# Designing a nanobody against a LuxR-related regulator

The target is the LuxR C-terminal-related transcriptional regulator from Gemmatimonas sp., or possibly one domain of it.

Target sequence: MPYVFHDTSAMSRVTGNFMNPRDELSEILHRFRGLLRRSSSRRAIVHLLLEGCTRKQIALRLSRSQHTIDAHLKIIYREVGIGDRARLMLLATKLRDSGEL

Starting nanobody, numbered sequentially rather than by an antibody scheme: QVQLVESGGGSVQAGGSLRLSCAASGKTSSIKIMGWFRQAPGKEREGVAALNTGSGITYYADSVKGRFTVSLDNAKNTVYLQMNSLKPEDTALYYCAALSGNTRFLALDSLWNYWGQGTQVTVSA

A model of the two together, with the target as the first chain:
């Protein structure tokens, strides 16, 4: 099992360093992959977002409440560390282009 | 929704100093992190410095640590980059940027929500 670092320097210190961009991208994609692998519902939601579906359309297509869709999106946004749909779609596109979606 | 306007760029000899400013306007309460990127001709845009507007924690690229200082004037919604001991390698177009979410993934420019148009810094030998 990989060792998990808690970056307390970012929370308690005045100064930190930028991570290497390739390492950051690898980590954020790793987290996103994990969220999708653990939930077929999240995979389906992300596929439908890439098709341009609204949250209401996704709920309808998957026979789920909009609340359930929103709960999955909230988990993705929080765990991946992104703030909006455009950033989510950027990352999802990277996974799709690499064959991992 | 948020506009960022940089100023303070220019030309200076190696060893000199410049201070960049970035004024934020619009829905500035949504901004969690402000920072600076730079792009030299033919190179990828890279993170230079950043500041968490809530905690005051600052971040620097190794290449500028000890020479550059990022700071914030909350009253003016303005972030500064004090650049001392400038080198020709610091020559680049400098962009102000802002993030609306807290994250430790600060080096990925594609994740930053708002961008200024950039201000040129040229350091001659």
């Amino acid at each position: 099992m990989p060792y998990v670092f808690h970056d307390t320097s970012a929370m308690s210190r005045v100064t930190g360093n930028f991570m290497n961009p390739r390492d950051e991208l690898s980590e954020i994609l790793h987290r996103f992959r994990g969220l999708l692998r653990r939930s077929s519902s999240r995979r389906a939601i992300v596929h439908l977002l890439l098709e341009g579906c609204t949250r209401k359309q996704i709920a309808l297509r998957l026979s789920r409440s909009q609340h359930t869709i929103d709960a999955h999106l909230k988990i993705i946004y929080r765990e991946v560390g992104i703030g909006d749909r455009a950033r989510l779609m950027l990352l999802a596109t990277k996974l799709r282009d690499s064959g991992e979606l | 929704q948020v506009q960022l306007v940089e100023s303070g760029g220019g030309s200076v000899q190696a060893g000199g100093s410049l201070r960049l400013s970035c004024a934020a306007s619009g829905k500035t309460s949504s901004i969690k992190i402000m920072g600076w990127f730079r792009q030299a001709p033919g190179k990828e845009r890279e993170g230079v410095a950043a500041l968490n507007t809530g905690s005051g924690i600052t971040y620097y690229a190794d290449s500028v640590k000890g020479r550059f200082t990022v700071s914030l004037d909350n009253a003016k919604n303005t972030v500064y980059l004090q650049m001392n001991s400038l080198k020709p390698e610091d020559t680049a177009l400098y962009y102000c940027a802002a993030l609306s979410g807290n994250t430790r993934f600060l080096a990925l420019d594609s994740l930053w929500n708002y961008w200024g148009q950039g201000t040129q810094v040229t350091v001659s030998a």

All structures and outcomes here are computed predictions; binding has not been measured.

## CDR2 and the target's strand

Problem 1. The binder's Ile57 rests against the target's Val14. What does the change I57S do?

Solution. Predicted binding is essentially unchanged, so the starting design remains the incumbent, the best design so far. Ser57 still touches Val14, which suggests that this contact does not need a large hydrophobic side chain.

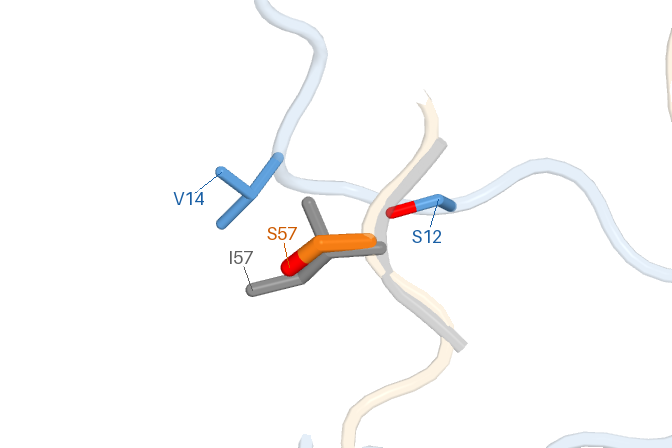
I57S beside target Ser12 and Val14, with the old binder laid onto the new pose, the old side chain gray, the new one orange and target residues blue. In every panel, a dashed line is a polar contact in that particular model; only those that persist from model to model count as bonds in the text.

Problem 2. The binder's Thr58 forms backbone-to-backbone hydrogen bonds with target Val14 and Gly16. How does T58F fare?

Solution. The candidate scores about level with the incumbent and is not kept. Phe58 retains those bonds and lies against target Phe5, His6 and Asp7, while binder Leu72 gains a backbone bond to Phe5. The contacts do not explain why these additions bring no benefit.

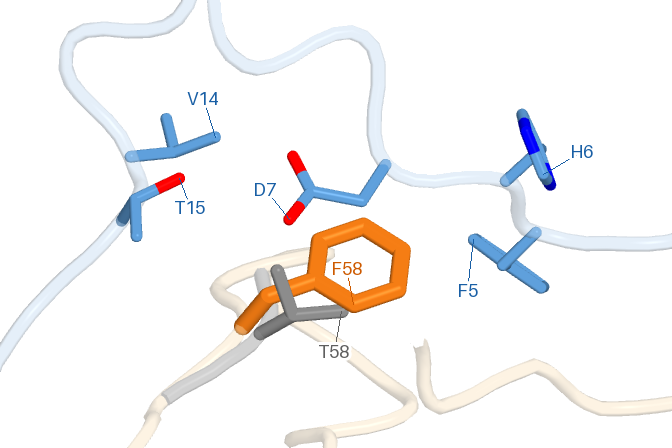
T58F near target Phe5, His6, Asp7, Val14 and Thr15, with the old binder superimposed on the new pose.

## CDR3 and the target's helices and loops

Problem 3. The binder's Phe105 lies along a target helix, touching Glu24, Glu27, Ile28 and Arg31. What follows from F105I?

Solution. Predicted affinity is far lower, and Phe105 stays. The candidate cannot be placed reliably on the target, so its contacts are unknown. Plausibly, a smaller, branched side chain cannot cover the helix as the broad aromatic ring does.

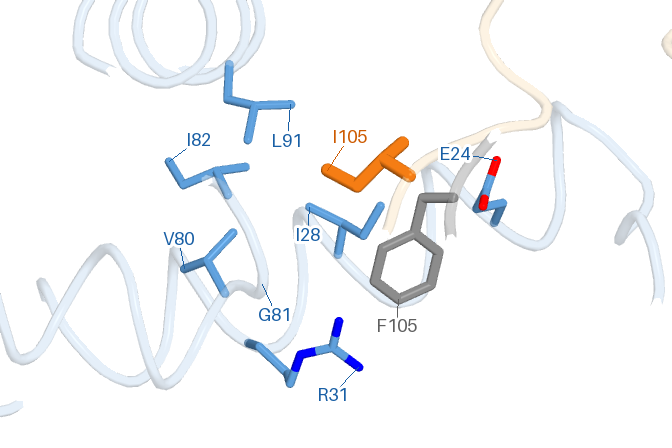
F105I with target residues including Glu24, Ile28, Arg31 and Val80.

Problem 4. The binder's Leu106 touches target Phe18, and its backbone hydrogen-bonds to target Glu24. How does L106I compare?

Solution. It is superior by the score and becomes the incumbent. Ile106 keeps both interactions, while binder Leu108 stops packing against Glu24. Branching nearer the backbone may suit the loop's shape, but the contacts alone do not account for the gain.

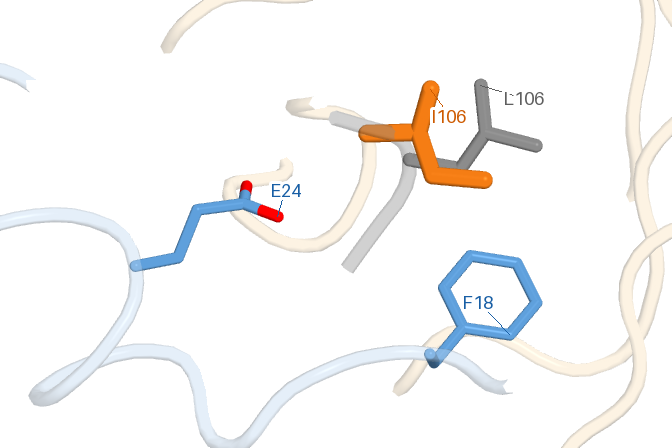
L106I beside target Phe18 and Glu24.

Problem 5. The binder's Ser110 only grazes target Arg87 and Leu90. What is the effect of S110Y?

Solution. The change is predicted to strengthen binding and is carried forward with L106I. Tyr110 lies against target Leu90 and Lys94, and binder Ala107 gains packing against target Glu24. The ring probably covers nonpolar surface that serine cannot reach, including the hydrocarbon part of the lysine.

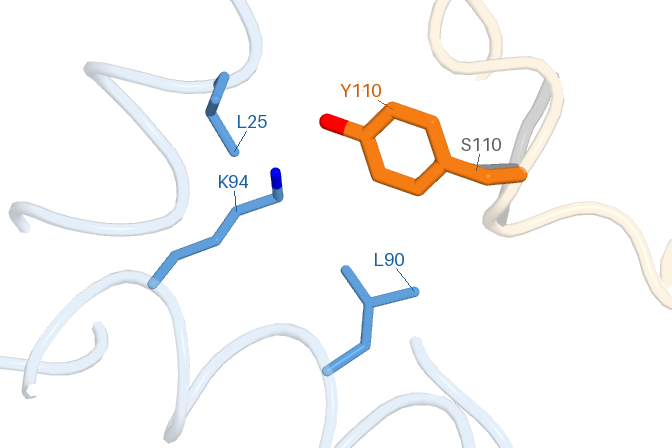
S110Y with target Leu25, Leu90 and Lys94.

Problem 6. The binder's Leu108 contacts target Pro21 and Leu25, with a hydrogen bond from its backbone to Glu24. What happens with L108I?

Solution. Predicted affinity is about the same, so Leu108 remains. Ile108 touches Pro21, Glu24 and Leu25 but lacks the hydrogen bond. The added packing may offset the lost bond.

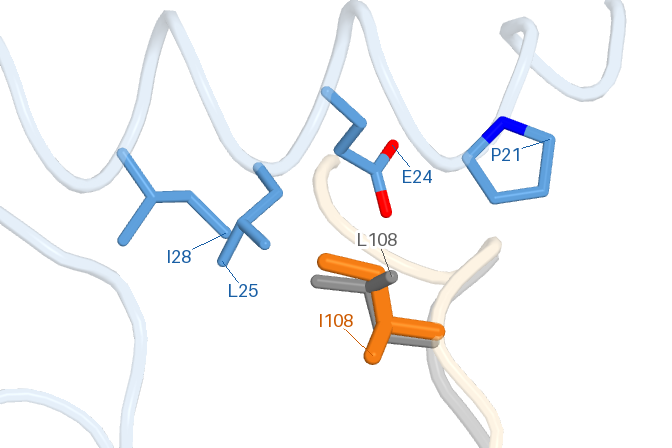
L108I with target Pro21, Glu24, Leu25 and Ile28.

Problem 7. The binder's Thr103 sits against Gly81 in a target loop. How does T103E score?

Solution. It scores below the incumbent and is dropped. Glu103 has no lasting contact with the target, and the binder shifts: its Asn102 now meets Gly81, and the backbone of its Tyr110 bonds to target Arg87. A long, charged side chain probably suits this close approach to the target's backbone less well than compact threonine.

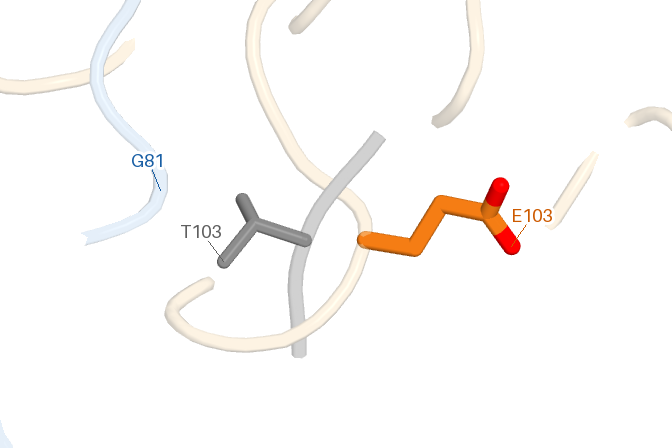
T103E near target Gly81.

Problem 8. The binder's Gly101 makes no persistent contact with the target. What does G101V do?

Solution. Predicted binding is improved, and the change joins L106I and S110Y in the incumbent. Val101 contacts target Ile82, as binder Leu111 now does too. The likely gain is a small hydrophobic cluster, although replacing flexible glycine may also steady the loop.

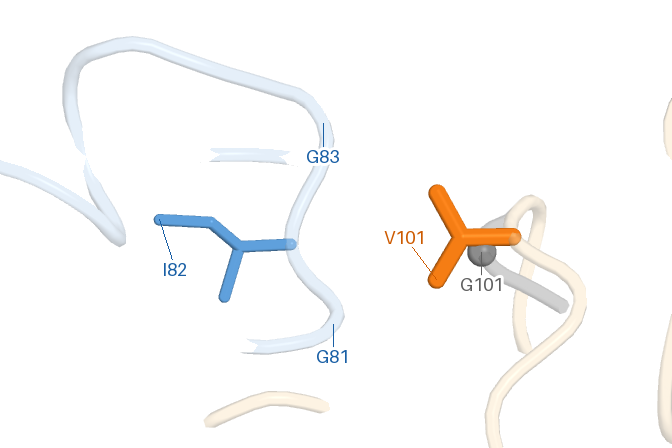
G101V beside target Gly81, Ile82 and Gly83.

## Around the target's Val14, Phe18 and Ile82

Problem 9. In CDR2, the binder's Ile57 still rests on target Val14. How does I57L fare?

Solution. The candidate is neither clearly superior nor inferior by the score, and Ile57 stays. Leu57 keeps the Val14 contact. Since serine behaves similarly, side-chain size and shape seem to matter little here.

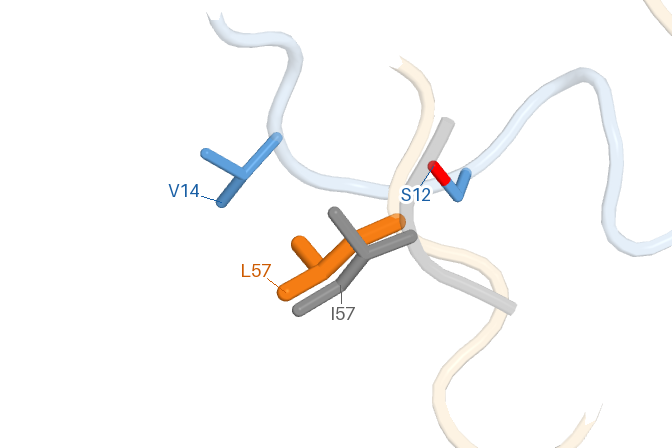
I57L near target Ser12 and Val14, with the old binder superimposed on the new pose.

Problem 10. In CDR3, the binder's Ile106 touches target Phe18 and bonds through its backbone to target Glu24. What results from I106R?

Solution. Predicted binding is greatly reduced, and the incumbent stands. Arg106 forms a salt bridge with Glu24 and hydrogen-bonds to the backbone of target Val80 and Gly81, but the binder moves. Its Ala61 and Phe105 now touch Phe18, its Ala50 no longer does, and its Tyr60 loses backbone bonds to target Gly16 and Phe18. The new polar contacts apparently cannot repay the disrupted hydrophobic packing and strand pairing.

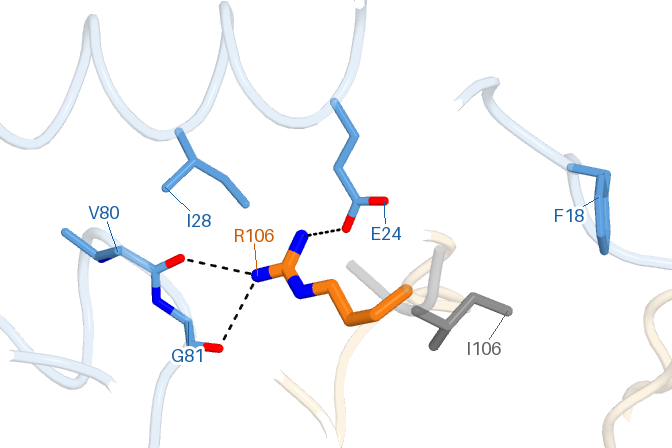
I106R with target Phe18, Glu24, Ile28, Val80 and Gly81.

Problem 11. Leu111, in the binder's CDR3, lies against target Ile82 and Arg87. How does L111V compare?

Solution. This candidate is far inferior by the score and is discarded. The pose shifts, and Val111 loses the packing, making only a hydrogen bond from its backbone to Arg87. Valine, one carbon smaller, probably cannot reach the surface that leucine covers.

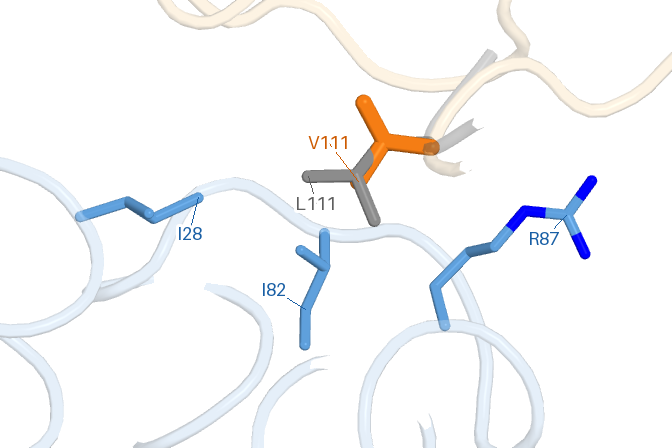
L111V with target Ile28, Ile82 and Arg87.

Problem 12. The binder's Ile106 meets target Phe18 with its side chain and Glu24 with its backbone. What does I106T do?

Solution. The change is predicted to weaken binding, so Ile106 is retained. Thr106 hydrogen-bonds to Glu24 but leaves Phe18, and in the shifted pose binder Ala50 loses its packing and Tyr60 its backbone bond there too. Binder Thr103 leaves target Gly81, while binder Arg104 bonds to the backbone of target Arg78, Glu79 and Gly81. Threonine branches as isoleucine does, so this result, like that for arginine, suggests that Phe18 needs a nonpolar partner.

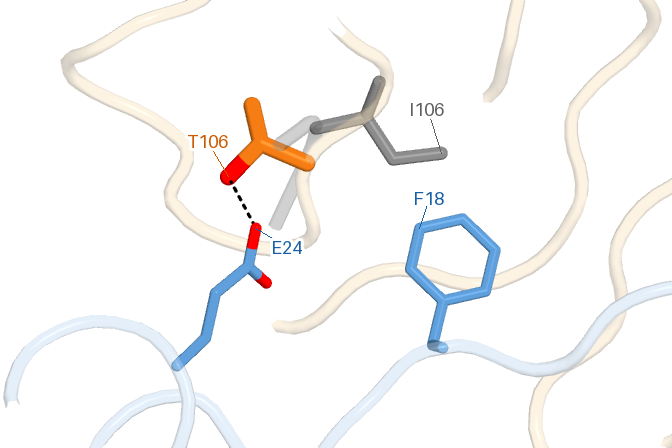
I106T beside target Phe18 and Glu24.

## The target's strand edge and Arg87

Problem 13. In the incumbent, Thr58 pairs with the backbone of target Val14 and Gly16 and also hydrogen-bonds to target Thr15. What is the effect of T58V?

Solution. Predicted binding hardly changes, and Thr58 remains. Val58 keeps the backbone pairing and trades the Thr15 hydrogen bond for packing, so the hydroxyl appears dispensable.

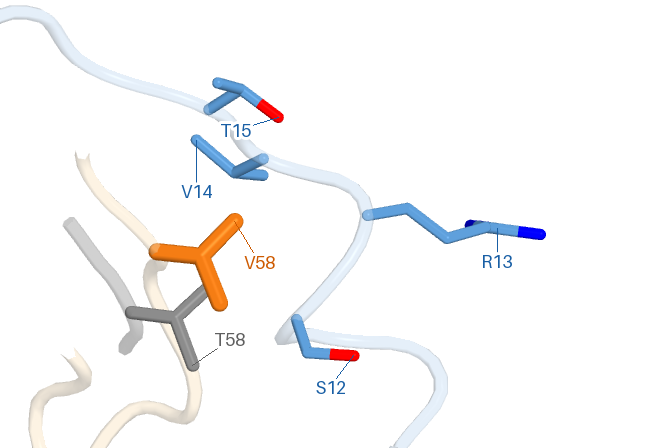
T58V along target Ser12, Arg13, Val14 and Thr15.

Problem 14. The side chain of binder Leu111 contacts target Ile82 and Arg87. How does L111A score?

Solution. It scores far below the incumbent, which keeps Leu111. Ala111, like valine, makes only a backbone hydrogen bond to Arg87, this time without a notable change of pose. That points to lost packing as the likely cause in both candidates.

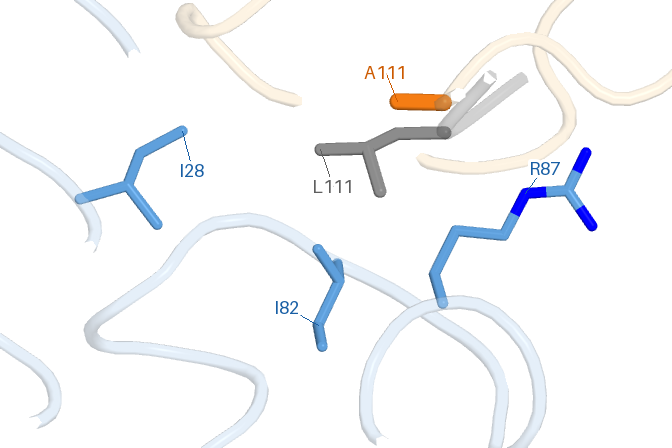
L111A with target Ile28, Ile82 and Arg87.

Problem 15. The binder's Thr58 hydrogen-bonds to target Val14, Thr15 and Gly16. What follows from T58W?

Solution. Predicted affinity is roughly equal, and the change is not adopted. Trp58 leans on target Arg13 and keeps the backbone pairing, but the Thr15 bond goes, as does the backbone bond between binder Tyr60 and target Phe18. Taken with phenylalanine and valine, this suggests that position 58 contributes mainly through its backbone.

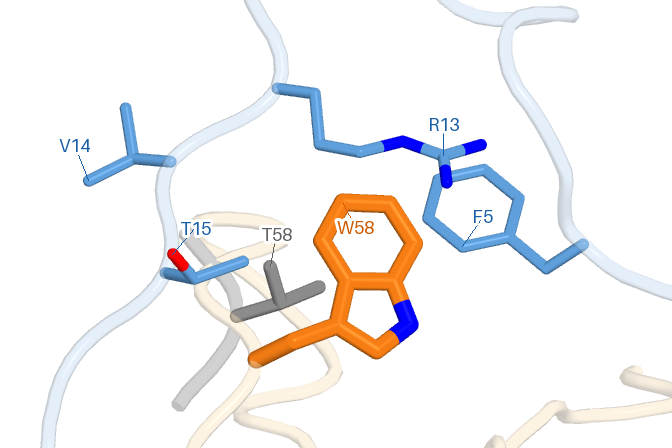
T58W with target Phe5, Arg13, Val14 and Thr15.

Problem 16. Asn113, in the incumbent's CDR3, only brushes target Asp84 and Arg87. What does N113R do?

Solution. The candidate scores about the same, so Asn113 stays. Arg113 is just as loosely engaged and forms no salt bridge with Asp84, although the backbone of binder Tyr110 gains a bond to Arg87. The position may be too peripheral for its charge to matter.

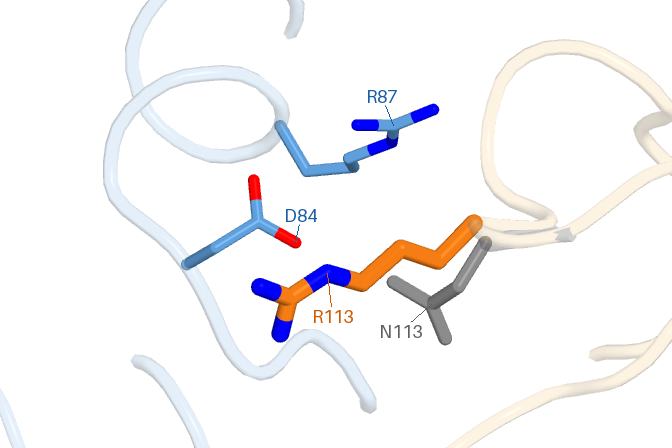
N113R near target Asp84 and Arg87.

## The whole interface

The best design carries G101V, L106I and S110Y, all in CDR3. It scores far above the starting design, and its interface is predicted with confidence.

Final sequence: QVQLVESGGGSVQAGGSLRLSCAASGKTSSIKIMGWFRQAPGKEREGVAALNTGSGITYYADSVKGRFTVSLDNAKNTVYLQMNSLKPEDTALYYCAALSVNTRFIALDYLWNYWGQGTQVTVSA

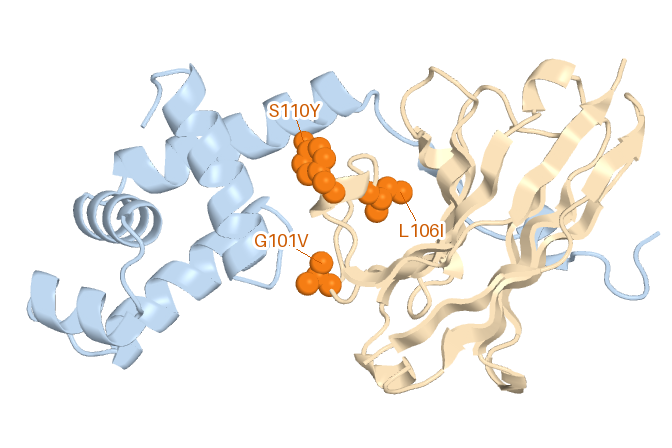
The final complex, with the target pale blue, the binder pale orange and the side chains changed by G101V, L106I and S110Y as orange spheres.

The predictions favor a CDR3 with hydrophobic side chains of the proper reach. At binder position 105, phenylalanine suits the target helix around Ile28. Position 106 calls for a nonpolar residue against target Phe18, with isoleucine the best of those tried, and position 111 calls for leucine's length against target Ile82 and Arg87. Binder Val101 and Tyr110 extend the packing, to target Ile82 and to Leu90 and Lys94 respectively.

The favored models also keep the backbone of binder residues 106 to 108 bonded to target Glu24, and that of binder Thr58 and Tyr60 paired with the target from Val14 to Phe18. Binder positions 57, 58, 108 and 113 tolerate the substitutions tried but gain nothing from them.

The predictions argue against exchanging the ring at 105 for a smaller branched side chain, shortening 111, placing glutamate at 103, or making 106 polar or charged, even when that brings new hydrogen bonds or a salt bridge.